# Reshaping a nanobody against Erwiniaceae lysozyme

Our target is a lysozyme from Erwiniaceae: MGYGYLIRNASEFEEYKNGISVTQADSLFRKVLVMYENAVKKFVKVNLTQSQFDALTILCYNIGIGNDSRGFGGSTVVKIINGESTGNLDSAWKAWNKSQGSVSSGLMKRRETELKIYYKADYTRL

Our starting nanobody, numbered sequentially along its chain, is: QVQLAETGGGLVQPGGARTLSCAASESLSSFFMMGWYRQAPGKPRELVAEIWGDEVIDYGDSLKGRFTISRDNAANTVNLQMNNLAPEDTALYYCNALNSRPAGFRLYWGQGTQVTVSS

Folding the sequences together gives this model.
């Protein structure tokens, strides 16, 4: 399943397309996705279904890769999945909901879409 | 704001060699990719070479072997060694880089350095 339609948007595409062809920009985006997929493989230490992997990749893209203490890699989401922390996975996932210090309805919809993919393999957008 | 600065351009005779350097305003480790494109007059930009992640290198068509890209983490530069230069290598050479940011990534470009191979 190509989950790229859930990630790439027209505004971002126009920004990085500047100075290169559409074909080059598409290739660039695919290579970038590999970097985020590799980050999920690096930080998540348990087996994942394809839909769980895709959902985590989408989250990682949206919140940034980070490291062991920041972003996706340092997230409570990753710690819960790895069995390194207790808590509710949905709550930890949905806590990534702020833009410029305020809760964003757009980010909440993204978190809910990602959780649908994670739990139900339902790739439809909310 | 990431800034990229190319050096090393200039006039070179056919068959000659040249090393281009790109200095970045941030640590090289902060980038997914750093690389080089070139643009000859009247042509679109084309890939010369790029490094993805730690060690994955892609070269433009027919450039592998003559051109070599490398990182110098101590100097905080990405370098392009060009050998056996020919007039068709005449172009404005641009450094570029990608980093991660919330909600995606950003592609940055330098101002370019001219390489001219005399015929």
């Amino acid at each position: 399943m190509g989950y790229g339609y859930l990630i790439r948007n027209a505004s971002e595409f126009e920004e990085y397309k500047n100075g290169i062809s559409v074909t080059q920009a598409d290739s660039l985006f695919r290579k970038v996705l590999v970097m985020y997929e590799n980050a999920v493989k690096k930080f998540v230490k348990v087996n994942l279904t394809q839909s769980q992997f895709d959902a985590l990749t989408i989250l990682c893209y949206n919140i940034g890769i980070g490291n062991d203490s920041r972003g996706f890699g340092g997230s409570t989401v990753v710690k819960i999945i790895n069995g390194e922390s207790t808590g509710n996975l949905d709550s930890a996932w949905k806590a990534w909901n702020k833009s410029q210090g305020s809760v964003s309805s757009g980010l909440m919809k993204r978190r809910e879409t990602e959780l649908k993919i994670y739990y139900k393999a339902d790739y439809t957008r909310l | 704001q990431v800034q990229l600065a190319e050096t090393g351009g200039g006039l070179v005779q056919p068959g000659g060699a040249r090393t281009l350097s790109c200095a970045a305003s941030e640590s090289l480790s902060s980038f997914f990719m750093m690389g080089w494109y070139r643009q000859a007059p009247g042509k679109p930009r084309e890939l010369v070479a790029e490094i993805w992640g730690d060690e994955v290198i892609d070269y433009g068509d027919s450039l592998k072997g003559r051109f070599t890209i490398s990182r110098d983490n101590a100097a905080n530069t990405v370098n392009l060694q060009m050998n056996n230069l020919a007039p068709e290598d005449t172009a404005l050479y641009y450094c570029n880089a990608l980093n991660s940011r919330p909600a995606g990534f950003r592609l940055y470009w330098g101002q370019g350095t001219q390489v001219t191979v005399s015929s």

The structures and changes in binding that we discuss all come from computation, not from experiment.

## The CDR3 loop

The first candidate carries D54→F in CDR2 and F105→M in CDR3. The nanobody's D54 has no lasting contact, while its F105 rests against target Y16, V32 and Y61. Predicted binding is far weaker, and the complex cannot be modelled reliably. Losing the aromatic ring may be responsible. The starting design remains our template, the best so far.

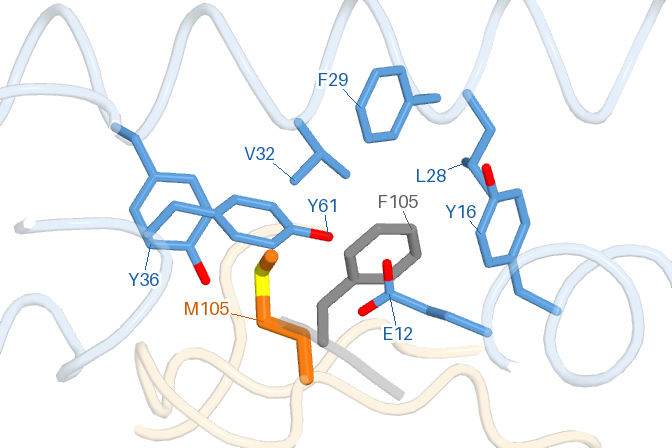
F105→M on the earlier pose, near target Y16, V32 and Y61, with the old side chain gray, the new one orange and target residues blue. Dashes in these pictures mark polar contacts in a single prediction; the discussion ignores those that don't recur across predictions.

Next come P102→R and A103→G. The proline grazes target N62, and the alanine makes a backbone hydrogen bond with it. This candidate ranks better, and both mutations enter the template. G103 keeps the bond, R102 lies against target I63 and W96, and nanobody S100 now packs against target Y36 and I65. Arginine's reach or glycine's flexibility could be helping.

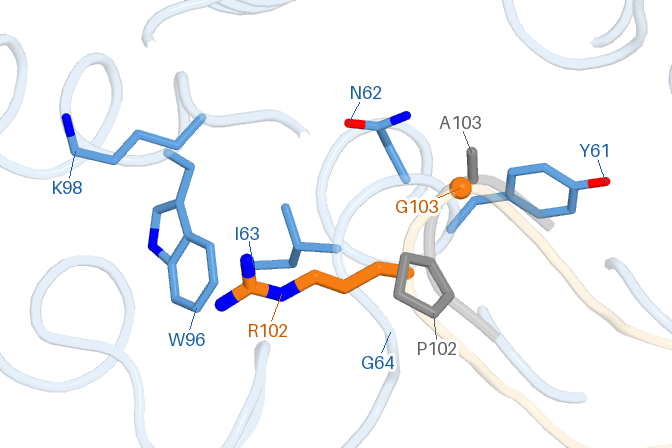
P102→R and A103→G beside target N62, I63 and W96.

Now take R102→T with L107→M, replacing the arginine on target I63 and W96 and a leucine on target Y16. Predicted affinity is essentially unchanged, so the template stays. T102 only brushes the target, while M107 adds target L28. Perhaps the arginine's packing matters little, or the methionine compensates.

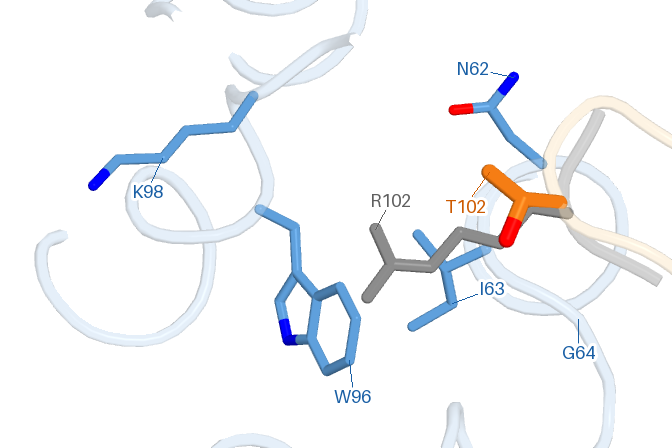
R102→T near target N62, I63 and W96.

What if L107→M, against target Y16, comes with S100→N instead? The serine both packs against and hydrogen-bonds to target Y36 and I65. The pair ranks worse. M107 still meets Y16, but N100 retains only the bond to Y36. Since the methionine was tolerated a moment ago, we suspect asparagine fits this small site poorly.

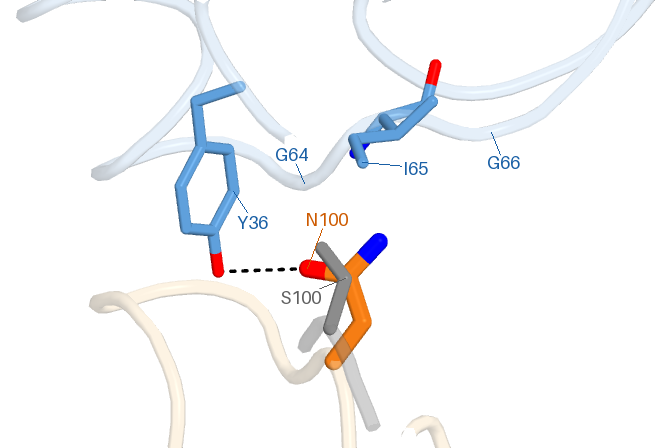
S100→N beside target Y36 and I65.

## CDR1, CDR2 and their CDR3 neighbours

We turn to F32→L and G103→Y. The CDR1 phenylalanine touches target V32, M35 and Y36, and the glycine bonds to the backbone of target N62. Predicted affinity is lower. L32 reaches only M35, Y103 gives up the backbone bond, and nanobody S100 loses its packing. Either a smaller side chain on the helix or a bulkier one in the loop could explain it.

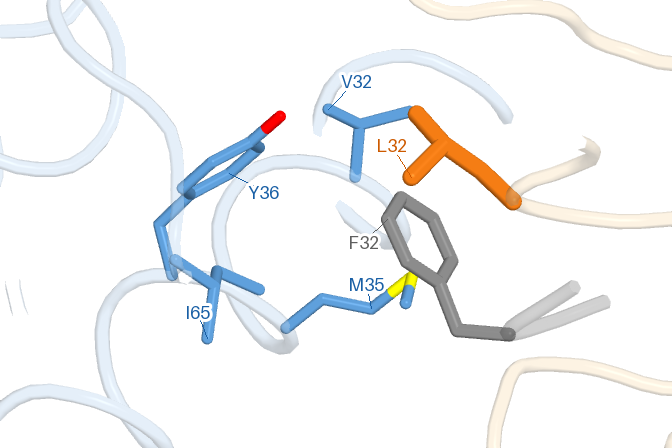
F32→L with target V32, M35, Y36 and I65.

G53→Q and R101→H alter residues with only glancing contacts: the glycine with target M35, the arginine with target E15, Y36 and Y61 through G64. This candidate underperforms in silico. Q53 finds no steady partner, and H101 merely skims target Y16. Nanobody S100 again lets go of target I65, so the cost may be indirect.

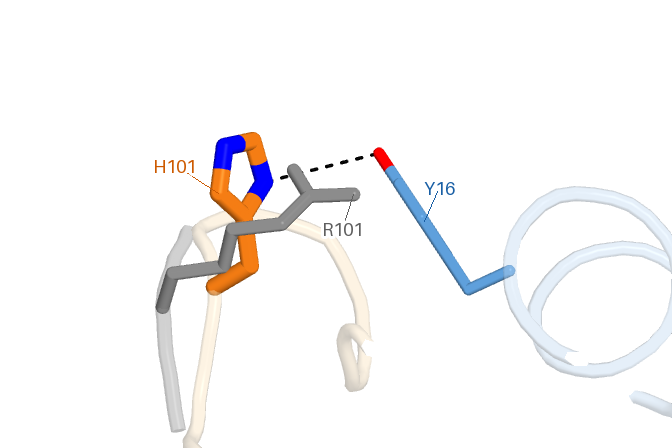
R101→H near target Y16, with the old nanobody laid onto the new pose.

Consider G104→L with L107→M. The glycine's backbone hydrogen-bonds to target Y36 and Y61, and the leucine at 107 sits on target Y16. The result ranks far worse, with no trustworthy structure. Having seen milder outcomes with M107, we infer that position 104 lacks room for leucine or needs glycine's backbone freedom.

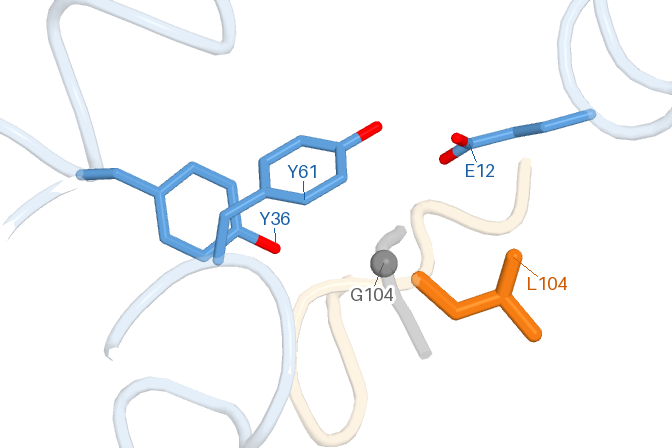
G104→L on the earlier pose, near target E12, Y36 and Y61.

Our next pair is F32→Y and L98→I. The phenylalanine lies on target V32, M35 and Y36, and the CDR3 leucine on target L28 and V32. Predicted binding is far stronger, and this becomes the template. Y32 contacts target M35 and I65, and I98 also meets M35.

The framework adjusts too: nanobody P44 meets target S21, while R45 trades its bond to target Q24 for a backbone bond with G19 and packing against I20. These conservative mutations may seat the whole nanobody more snugly, though we cannot credit either alone.

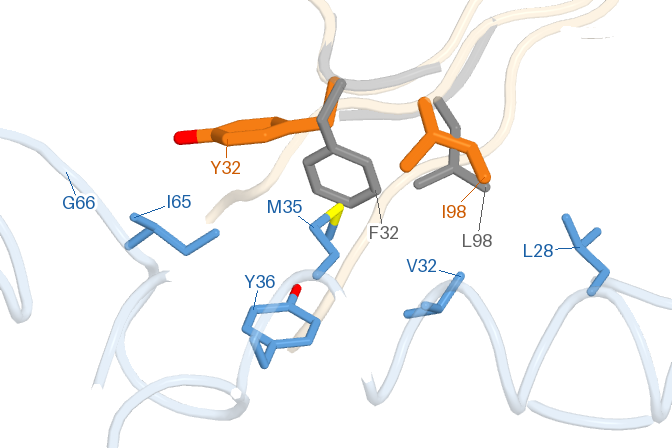
F32→Y and L98→I among target L28, V32, M35 and I65.

## Around the target's tyrosines

From here we try S100→V and F105→M. The serine hydrogen-bonds to target Y36 and I65, and the phenylalanine nestles among target Y16, F29, V32, Y36 and Y61. Predicted affinity is much lower. M105 keeps most of those neighbours, but V100 hardly reaches Y36, the pose shifts and framework contacts fall away. Both the hydroxyl and the ring plausibly help position the loop.

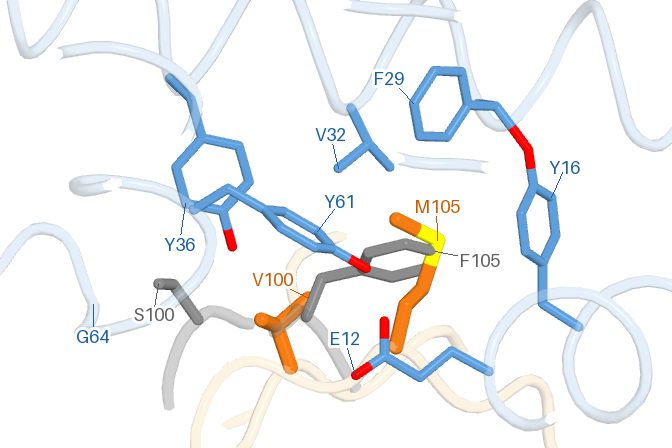
S100→V and F105→M with target Y16, F29, Y36 and Y61.

R101→K and R106→K both preserve charge. R101 lightly touches target Y61, I63 and G64, and R106 has no regular partner. The mutations are predicted to weaken binding. The lysines engage about as little as the arginines, so the contacts offer no explanation.

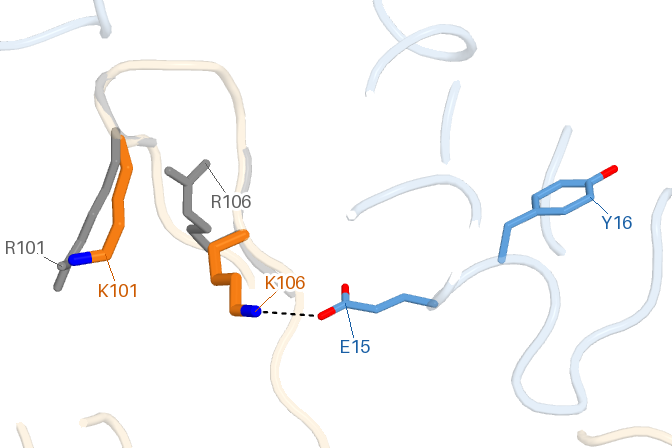
R101→K and R106→K near target E15 and Y16.

Now Y32→N accompanies F105→M. The tyrosine covers target M35 and I65, and the phenylalanine occupies the target's aromatic cluster. This candidate ranks far below the template. N32 makes no stable contact, and M105 no longer packs against target Y16 or Y36. Removing both rings probably sacrifices too much hydrophobic surface.

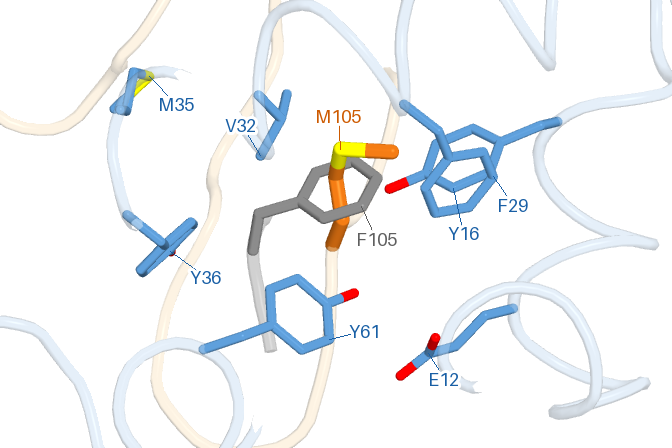
F105→M amid target Y16, F29, V32, Y36 and Y61.

## The CDR2 salt bridge and the CDR3 tip

With D58→Q and R102→S, we replace an aspartate salt-bridged to target K31 and an arginine that lies on target I63 and W96 and bonds to the backbone of K98. Predicted binding is much weaker. Q58 holds K31 by a hydrogen bond only, S102 scarcely makes contact, and the framework loses contacts with target G19 to S21. Because a short threonine at 102 was tolerated earlier, the lost negative charge is our likelier suspect.

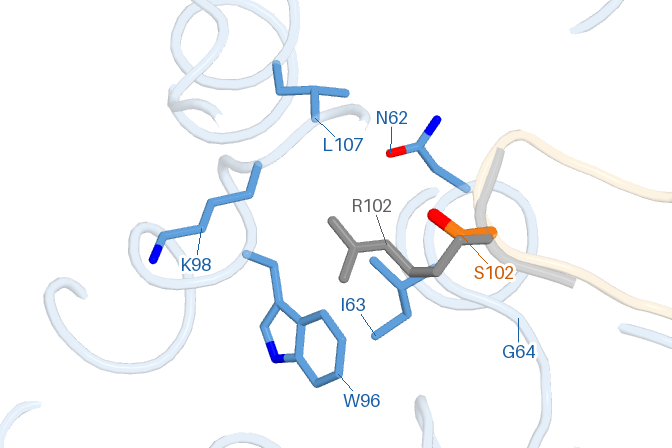
R102→S beside target I63, W96 and K98.

Suppose we combine S100→M and F105→M, changing the serine on target Y36 and I65 and the ring among the target's tyrosines. The candidate underperforms by a wide margin in silico. The nanobody adopts a different pose, with M100 on target D54, I58, I117 and Y123, and M105 on target L33, I58 and Y61. Presumably the two flexible side chains cannot sustain the original fit.

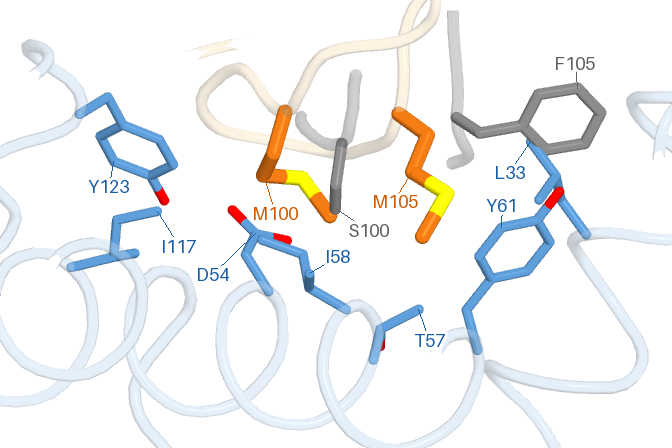
S100→M and F105→M near target L33, I58, Y61 and Y123, with the old nanobody laid onto the new pose.

G103→Q and G104→F replace the glycines that bond, backbone to backbone, with target N62 and Y61. Together they are predicted to weaken binding greatly, and no dependable pose emerges. Side chains here may keep the two backbones apart.

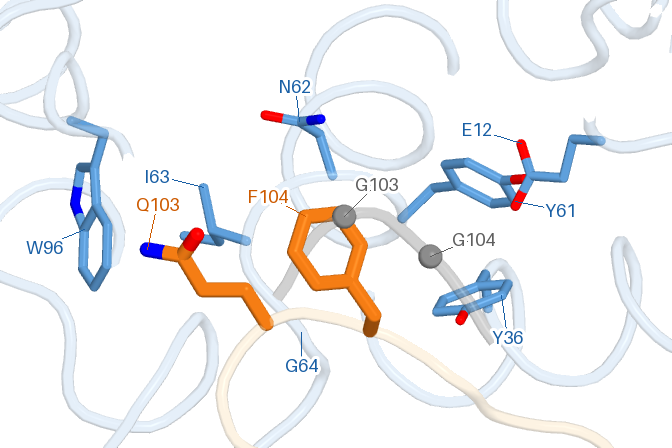
G103→Q and G104→F on the earlier pose, near target Y36, Y61 and N62.

Then we have R102→Y and G103→R. The arginine at 102 engages target I63, W96 and K98, and the glycine bonds to target N62. This pair ranks worse. Yet Y102 keeps those partners, and R103 keeps the bond while adding target S99 and L107. Nanobody P44 does leave target S21, but the contacts explain little; loop strain is one possibility.

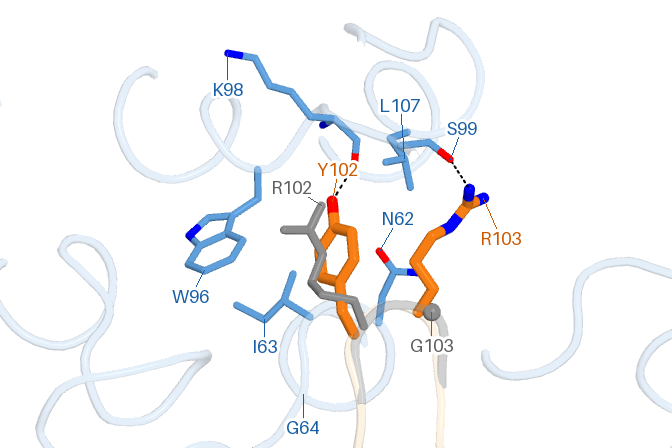
R102→Y and G103→R with target N62, W96, K98, S99 and L107.

D58→T and G104→Y change the aspartate paired with target K31 and the glycine bonded to target Y61. Predicted affinity is far lower, and the nanobody cannot be placed with confidence. A lost salt bridge, crowding at 104, or both would fit what we have seen.

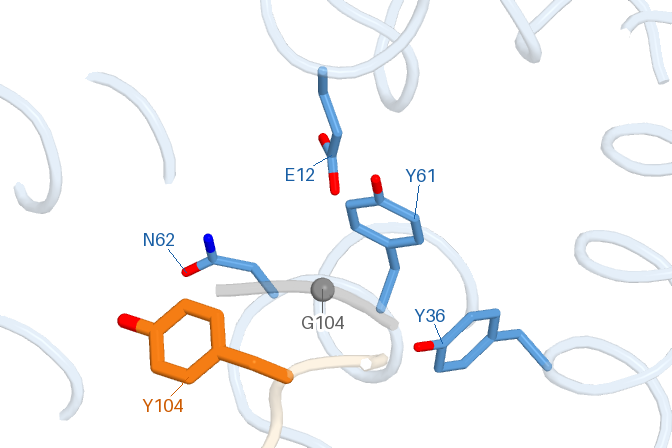
G104→Y on the earlier pose, near target Y36, Y61 and N62.

## The whole interface

Our best design carries F32→Y, L98→I, P102→R and A103→G. It ranks far better than the start, and its interface is predicted with confidence.

Its sequence is: QVQLAETGGGLVQPGGARTLSCAASESLSSFYMMGWYRQAPGKPRELVAEIWGDEVIDYGDSLKGRFTISRDNAANTVNLQMNNLAPEDTALYYCNAINSRRGGFRLYWGQGTQVTVSS

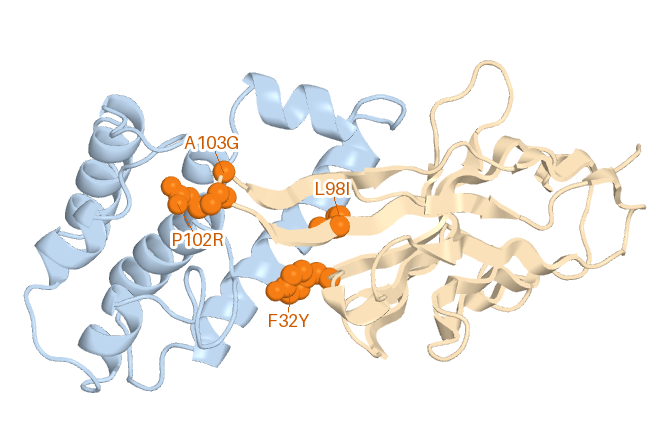
The final complex, with the target pale blue, the nanobody pale orange and the side chains that differ from the start as orange spheres.

So what does this target want? In CDR3, the predictions favor a small hydroxyl side chain at 100, glycines at 103 and 104 against the target's backbone, and phenylalanine at 105 among its aromatic residues. Arginine at 102 reaches target I63 and W96, though that position seems more forgiving.

Against the target's helix, they favor Y32 and I98 together on target M35, with acidic D58 facing target K31. Nanobody E50 shares that lysine, W52 lies along the helix, and framework Y37, P44, R45 and W109 cover target G19 to S21, although none of these is varied here.

The predictions argue against bulk at 103 or 104, larger residues at 100, methionine at 105, a nonaromatic residue at 32 and a neutral one at 58. Every mutation comes with a partner, so each of these preferences is an inference from pairs.